Interviewer: Which surface does this 65-residue minibinder cover on its target, a putative pre-16S rRNA nuclease from unclassified Candidatus Peregrinibacteria?

The target sequence, possibly a single domain, is: MSLPNKGKILSLDLGTKRTGVALSDPSQRVAFPRDEIEHDSLESLIESLSVIIESEKVVGILVGLPLTLSGTESEQTRIAKEYSGKISEHFNLPIDSMDERFTTQEALKKMQSKTVDSDVAQILLVHYLC

The starting binder is: MKDRFLAINSKDLAKELIEYLKKMFPDDDFEIFEEGGNFFIAYFGDYDPDEIEEVIEDVLERRQQ

Computed backbone of the complex, before any changes:
Amino acid sequence: MSLPNKGKILSLDLGTKRTGVALSDPSQRVAFPRDEIEHDSLESLIESLSVIIESEKVVGILVGLPLTLSGTESEQTRIAKEYSGKISEHFNLPIDSMDERFTTQEALKKMQSKTVDSDVAQILLVHYLC
Amino acid sequence: MKDRFLAINSKDLAKELIEYLKKMFPDDDFEIFEEGGNFFIAYFGDYDPDEIEEVIEDVLERRQQ
């Protein structure tokens, strides 16, 4: 299901302990970075997301899908799908996913933010909004 | 200070934004690069990220008129 074409889209790079976060402007032309969310459970992640979704009036969520280079699923892929489903159910918002594989590597080399998961979320978001 | 980036999906918008940012924040450095058909503005210096975002939102609102 595609996301709304107006309003702020929240982009997530889901990890087990840290989630990268980016947010679009309402016209969906610019992606802004946000601070990473540190979490020790899906429940704590959802609590942090609730604050952002309410305050920013988020209308849709984009989640990166960490497929292997051959396009197959890994354990990280399964976790991302499981978390995405529960996040979608909890917030009752449209959610979509995007293949992370080859779209982020060259931009990350130029951005100098070597380990910041929010850079990944930002790159995915701007690529999705194109 | 940690580097921040703006990611923009339009060449014309990116050009307008970097020019406006340089005008509003003359003591800061801004660099732009293109990757995958999108544009990234890196901004460096001692600035408030919230102030940068307000400037960007003002430009975006003017373009919507």

Designer: It covers the target strand from Ala31 to Pro33, the flanking loops, and helical surface around Lys110, Met111, Gln122 and Val126. All structures and binding effects here are computed, not measured. Each step is compared with the reference, the best design so far.

Interviewer: We begin with phenylalanine in place of Lys2, asparagine in place of Arg4, methionine in place of Phe5 and aspartate in place of Phe40. What do the originals touch?

Designer: Lys2 has no steady partner. On the target, Arg4 meets Pro33 and forms a salt bridge with Asp35, Phe5 contacts Met111 and Gln122, and Phe40 rests on Ile123 and Val126. The edits are predicted to weaken binding greatly, leaving no reliable pose. Losing a salt bridge and putting charge against hydrophobic surface could both contribute.

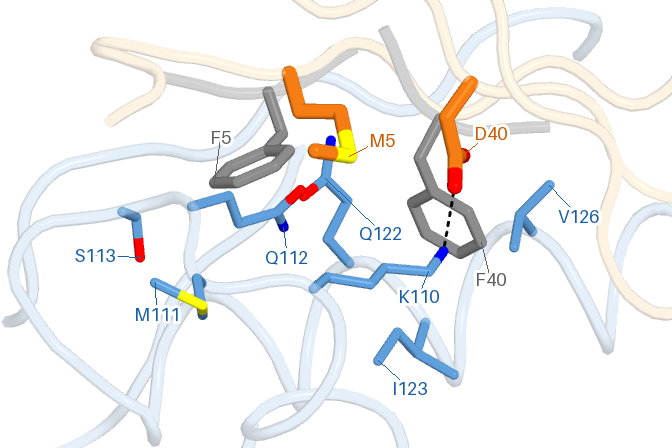
Methionine in place of Phe5 and aspartate in place of Phe40 near target Met111, Ile123 and Val126, with old side chains gray, new ones orange and target residues blue. Each close-up shows one of several predicted models, with close polar atoms joined by dashes; the text follows the consensus of the predictions, so the two can differ.

Interviewer: What about tyrosine in place of Phe5, with valine in place of Ala7?

Designer: Both lie in the first strand. Phe5 leans on target Met111, while Ala7 hydrogen-bonds backbone to backbone with target Ala31 and nestles against Gln122 and Val126. The modelled interaction gets weaker. Tyr5 adds a hydrogen bond to the target's Met111 backbone and Val7 keeps alanine's partners, but binder Phe40 shifts from target Val126 to Met111. Added bulk may disturb the fit.

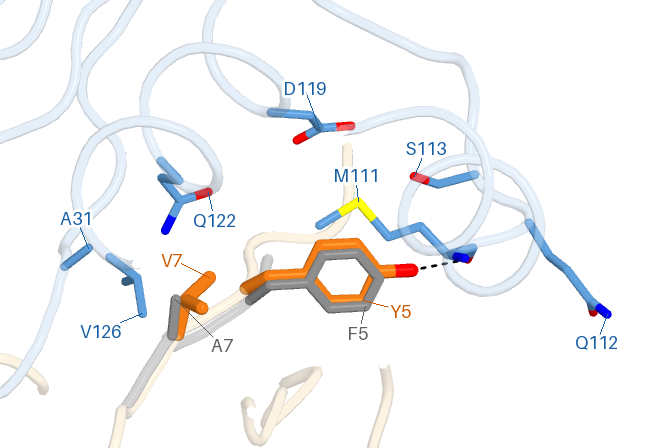
Tyrosine in place of Phe5 and valine in place of Ala7, near target Ala31, Met111 and Gln122.

Interviewer: And leucine in place of Ala7, with glutamine in place of Asn9?

Designer: Ala7 faces target Gln122 and Val126, and the loop residue Asn9 hydrogen-bonds to the backbone of target Gln28 and Arg29. This is a far poorer predicted binder, with no dependable placement. The longer side chains may not fit, though either edit could be responsible.

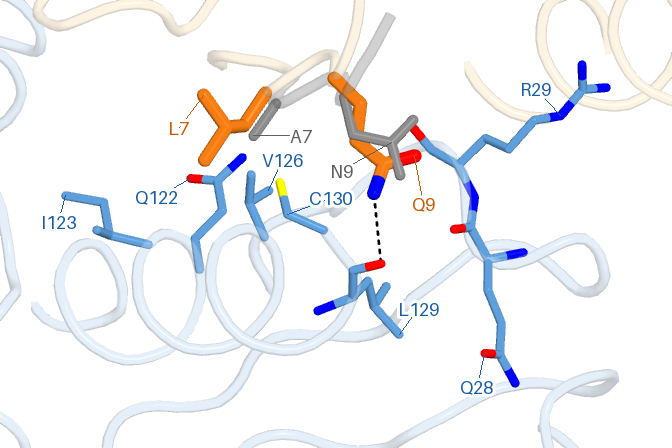
Leucine in place of Ala7 and glutamine in place of Asn9, near target Arg29, Gln122 and Val126.

Interviewer: How does valine in place of Phe40 fare?

Designer: Phe40 reaches from the third strand to target Ile123 and Val126. The edit is predicted to weaken binding. Val40 touches target Ala107 instead, and despite new contacts elsewhere, binder Glu34 loses its backbone hydrogen bond to target Lys110. Valine probably fills too little of this hydrophobic space.

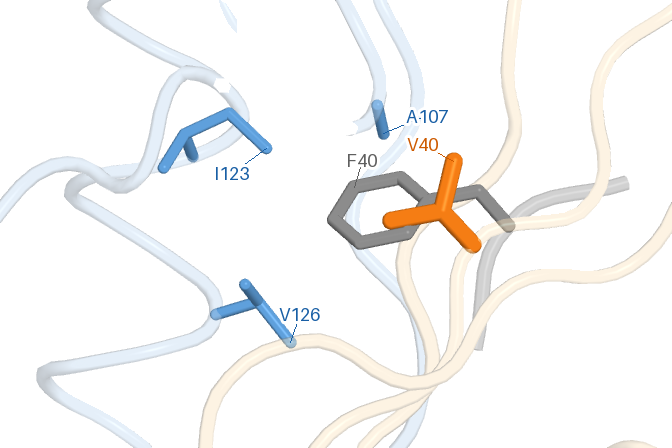
Valine in place of Phe40, with target Ala107, Ile123 and Val126.

Interviewer: What does histidine in place of Gln64 do?

Designer: Gln64, in the second helix, rests against target Ser27. Predicted binding is essentially unchanged, and the reference stays. His64 has no lasting partner, so this peripheral contact seems dispensable.

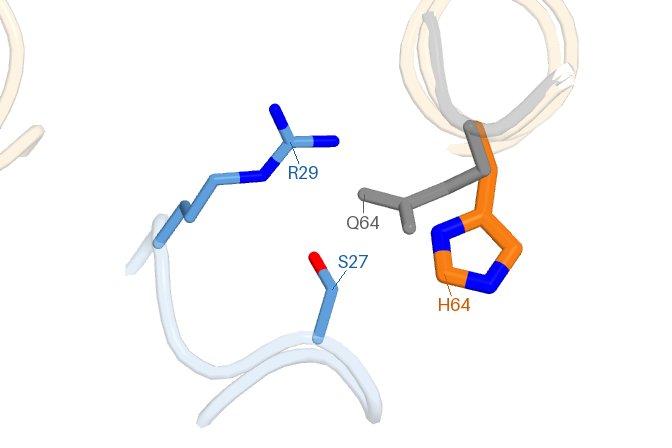
Histidine in place of Gln64, near target Ser27 and Arg29.

Interviewer: Suppose we put phenylalanine in place of Asn9?

Designer: Asn9 is hydrogen-bonded to the target loop at Gln28 and Arg29. The variant is expected to be a weaker binder. The ring spreads onto target Val30, Val126, Leu129 and Cys130, but the Gln28 hydrogen bond goes, as do binder Phe33's contact with target Met111 and binder Glu34's bond to target Lys110. Accommodating the ring may cost more elsewhere than it gains locally.

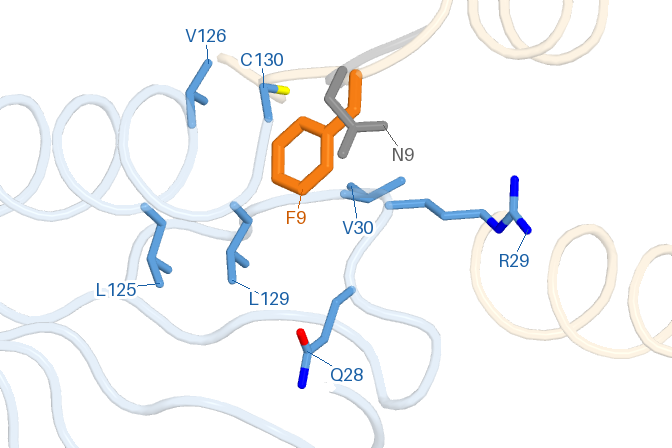
Phenylalanine in place of Asn9, among target Arg29, Val126, Leu129 and Cys130.

Interviewer: Next come threonine in place of Phe5, aspartate in place of Asn9, alanine in place of Gly36 and tryptophan in place of Asn38.

Designer: On the target, these originals respectively contact Met111 and Gln122, bind Gln28 and Arg29, graze His127, and touch Val126. Together the edits give a poorer predicted binder. Thr5 keeps its partners, Asp9 forms a salt bridge with target Arg29, Ala36 settles on target His127, and Trp38 extends to target Arg29, Val30 and Leu129. However, binder Ala7 loses its packing on target Gln122 and Val126, so the additions may displace the first strand.

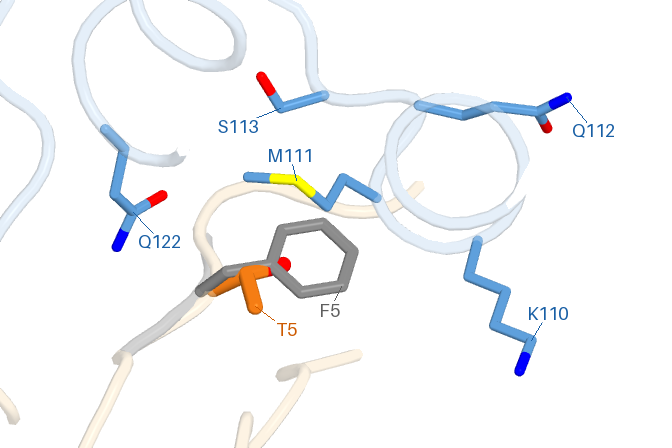
Threonine in place of Phe5, near target Met111 and Gln122.

Interviewer: What happens with valine in place of Ala7 on its own?

Designer: Alanine's methyl group sits against target Gln122 and Val126. The modelled interaction gets weaker. Valine keeps the same partners, but binder Glu34 loses its bond to target Lys110, and binder Phe40 leaves target Val126. Space here appears tight, which fits both earlier enlargements.

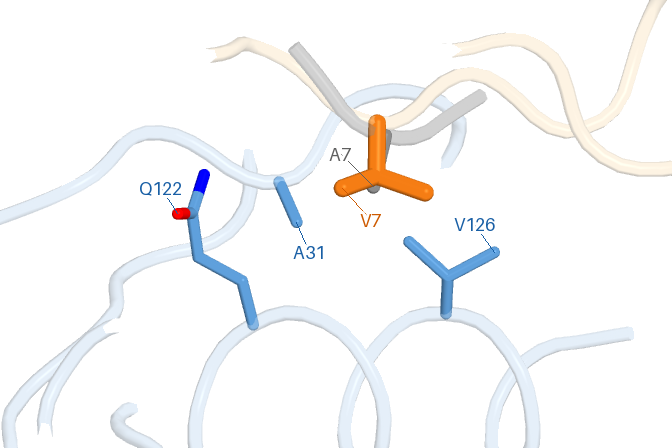
Valine in place of Ala7, beside target Ala31, Gln122 and Val126.

Interviewer: Now take alanine in place of Asn9, leucine in place of Phe33, aspartate in place of Glu53 and asparagine in place of Leu60.

Designer: On the target, Asn9 binds Gln28 and Arg29, Phe33 covers Lys110 and Met111, Glu53 touches Phe32 and pairs with Arg34, and Leu60 meets Asp25 and Val30. The set is predicted to weaken binding sharply, and no credible pose emerges. Several contacts may be eroded at once, so no single edit can be blamed.

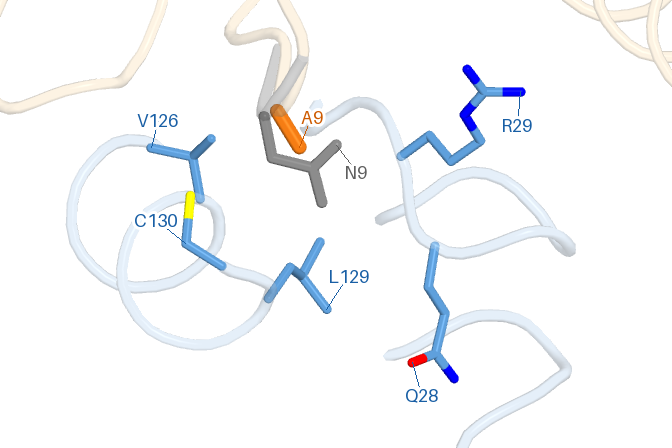
Alanine in place of Asn9, near target Gln28 and Arg29.

Interviewer: How about methionine in place of Ile8, with glycine in place of Glu57?

Designer: Ile8, in the first strand, lies against target Val30, while Glu57, in the second helix, has no steady partner. The pair is predicted to strengthen binding, and both edits enter the reference. Met8 only brushes target Arg29, Val30 and Val126, and Gly57 makes no lasting contact. Binder Leu60 gains target Arg29, while binder Asn9 loses its hold on that loop. Flexible methionine might let the surfaces settle differently, but the contacts don't explain the gain.

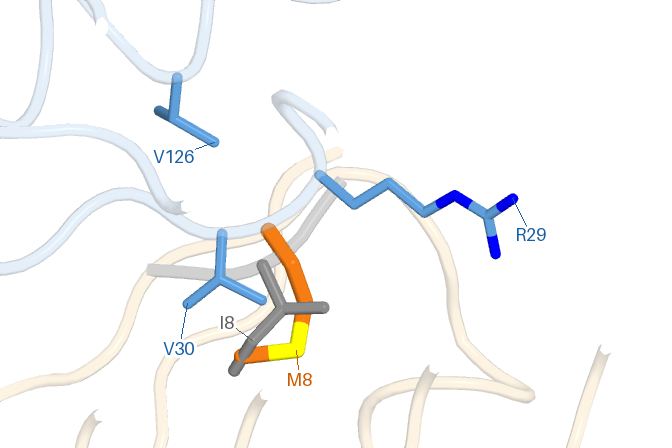
Methionine in place of Ile8, near target Arg29, Val30 and Val126.

Interviewer: And tyrosine in place of Gly57?

Designer: Gly57 has no regular contact with the target. The modelled interaction stays about the same, so glycine remains. Tyrosine reaches target Asp25, Pro26 and Phe32, but that extra surface apparently brings no net benefit.

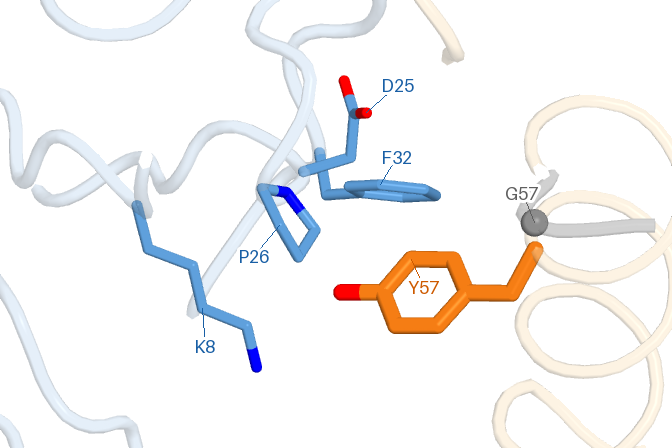
Tyrosine in place of Gly57, beside target Asp25, Pro26 and Phe32.

Interviewer: What comes of phenylalanine in place of Met8?

Designer: Met8 lightly touches target Arg29, Val30 and Val126. The result is a poorer predicted binder. Phe8 packs against target Val30, as isoleucine does in the starting design, so firmer contact there seems no advantage. The rigid ring may adapt less well than methionine.

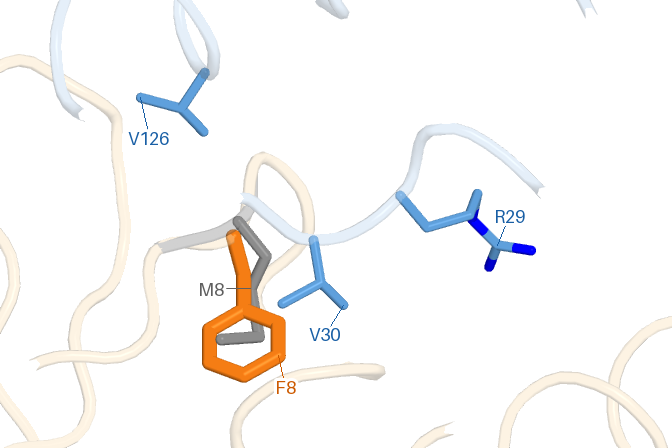
Phenylalanine in place of Met8, near target Arg29, Val30 and Val126.

Interviewer: Does serine in place of Met1 matter?

Designer: Met1, at the chain's tip, has no steady target partner. The variant is expected to be a stronger binder and becomes the reference. Serine has no steady partner at this step either, so the contacts leave the gain unexplained.

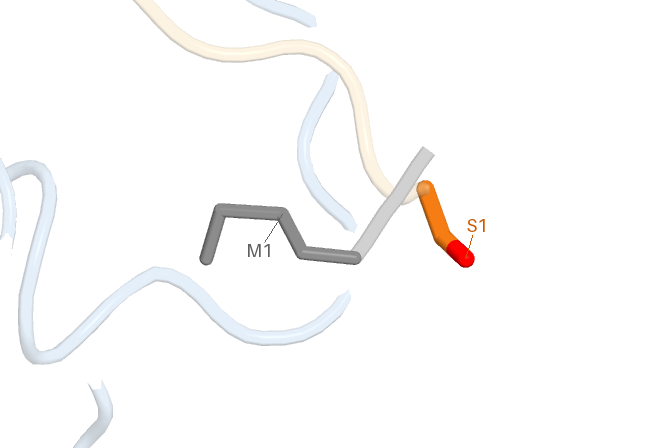
Serine in place of Met1, with the old binder overlaid on the new pose and no target residue close enough to draw.

Interviewer: Consider tryptophan in place of Phe5, arginine in place of Leu13, leucine in place of Ile56 and lysine in place of Leu60.

Designer: On the target, Phe5 contacts Met111 and Gln122, Leu13 touches Arg29, Ile56 covers Val30 and Phe32, and Leu60 meets Asp25, Arg29 and Val30. The modelled interaction gets much weaker, and the binder's placement becomes uncertain. New positive charges near target Arg29 could be repelled, or tryptophan could be too bulky.

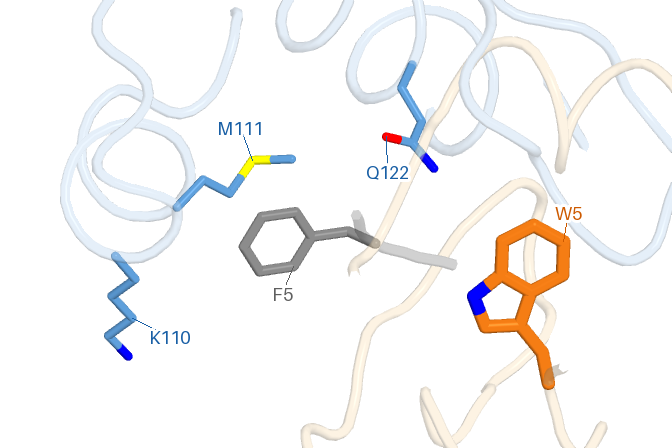
Tryptophan in place of Phe5, overlaid on the earlier design's pose, near target Lys110, Met111 and Gln122.

Interviewer: What about lysine in place of Glu53?

Designer: From the second helix, Glu53 touches target Phe32 and forms a salt bridge with target Arg34. Reversing its charge is predicted to weaken binding. Lys53 finds a salt bridge with target Glu56 but sits near the target's positive Lys8 and Arg34. Repulsion and the lost pairing probably outweigh the new bridge.

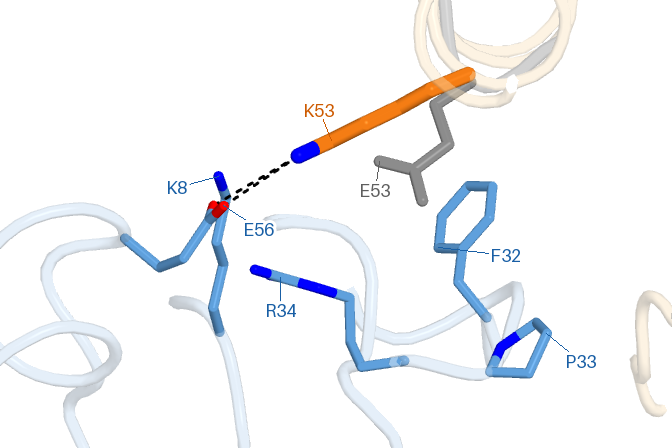
Lysine in place of Glu53, among target Lys8, Arg34 and Glu56.

Interviewer: And histidine in place of Phe5?

Designer: Phe5 packs against target Met111, and its backbone hydrogen-bonds to target Gln122. This is a better predicted binder, and histidine joins the reference. The contacts are unchanged, so they offer no explanation. A smaller, more polar ring may suit the spot, but the other replacements here all come with additional edits, which limits comparison.

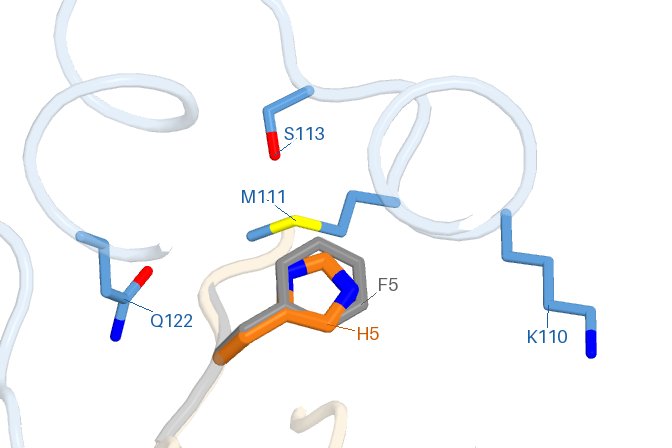
Histidine in place of Phe5, near target Met111, Ser113 and Gln122.

Interviewer: How do tryptophan in place of Phe33 and tyrosine in place of Arg63 fare?

Designer: Phe33, in the second strand, rests on target Lys110, and Arg63 lies near the like-charged target Arg29. The variant is expected to be a much weaker binder, with no trustworthy pose. Either new ring might crowd the interface, outweighing any relief from repulsion.

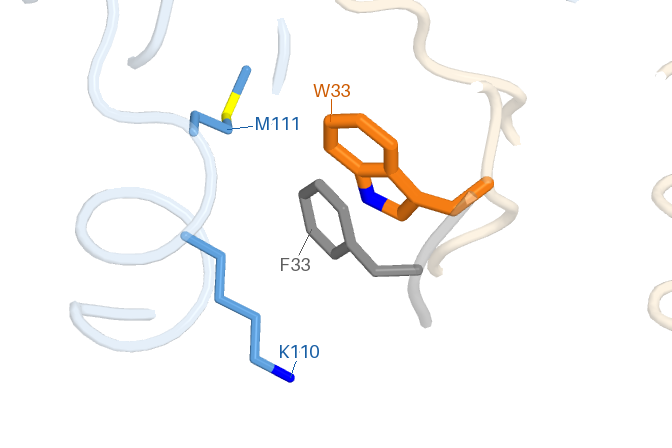
Tryptophan in place of Phe33, overlaid on the earlier design's pose, near target Lys110 and Met111.

Interviewer: What about asparagine in place of Lys2, alanine in place of Glu35, arginine in place of Ala42 and alanine in place of Gly45?

Designer: Only Glu35 has steady partners, packing on target Glu106 and Ala107 and pairing with target Lys110. The modelled interaction gets stronger, and all these edits enter the reference. Ala35 keeps the packing and gives up the salt bridge, but also removes a negative charge beside target Glu106. Arg42 hydrogen-bonds to the target's Lys110 backbone, Asn2 grazes target Lys114, and Ala45 has no lasting contact. Binder Asn9 and Phe40 gain target Cys130 and Ala107, respectively. Less repulsion and the new bond may help, though neither is isolated.

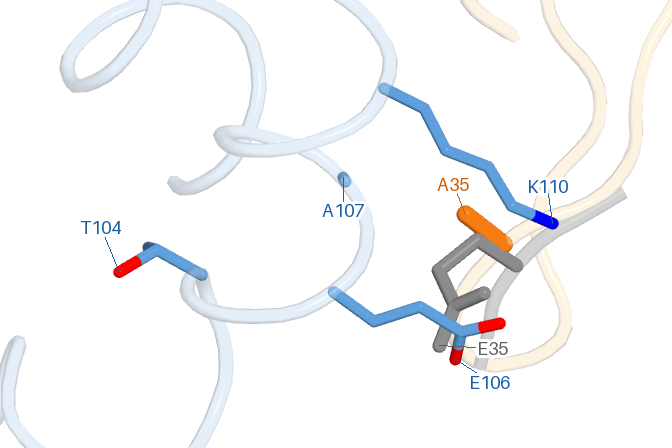
Alanine in place of Glu35, beside target Glu106, Ala107 and Lys110.

Interviewer: Which design comes out best overall?

Designer: That last one is a far better predicted binder than the start, with a confidently modelled interface. It carries Ser1, Asn2, His5, Met8, Ala35, Arg42, Ala45 and Gly57.

Its sequence is: SNDRHLAMNSKDLAKELIEYLKKMFPDDDFEIFEAGGNFFIRYFADYDPDEIEEVIGDVLERRQQ

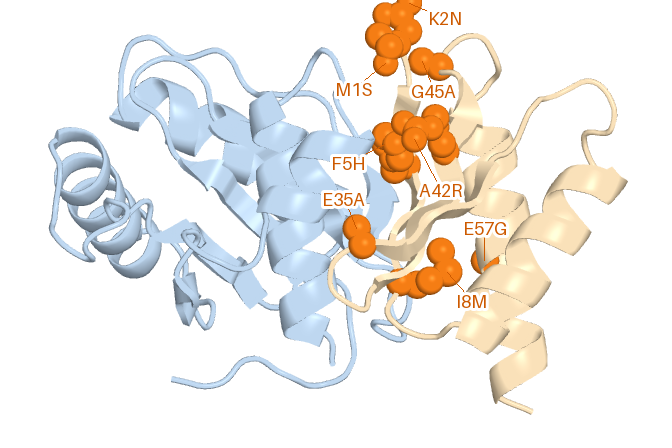
The final complex, with the target pale blue, the binder pale orange and side chains that differ from the start as orange spheres.

Interviewer: So what does this target want from a binder?

Designer: The predictions favor a first strand paired with target Ala31 through a small Ala7, with histidine at binder position 5 against target Met111 and flexible methionine over phenylalanine at position 8. They favor a large hydrophobic side chain at binder position 40, finally against target Ala107 and Met111, and an acidic one at 53, facing target Arg34.

The best model also keeps binder Arg4 paired with target Asp35, binder Phe33 on target Lys110, and hydrophobic Leu6, Ile56 and Leu60 over target Val30 and Phe32, though none is varied alone. Binder Ala35 and Arg42, near target Glu106 and Lys110, are supported only as part of a group.

The predictions argue against extra bulk at binder positions 7 and 9, shrinking 40, and positive charge at 53. Added contacts alone are a poor guide, since a side chain can gain partners while the binder loses them elsewhere.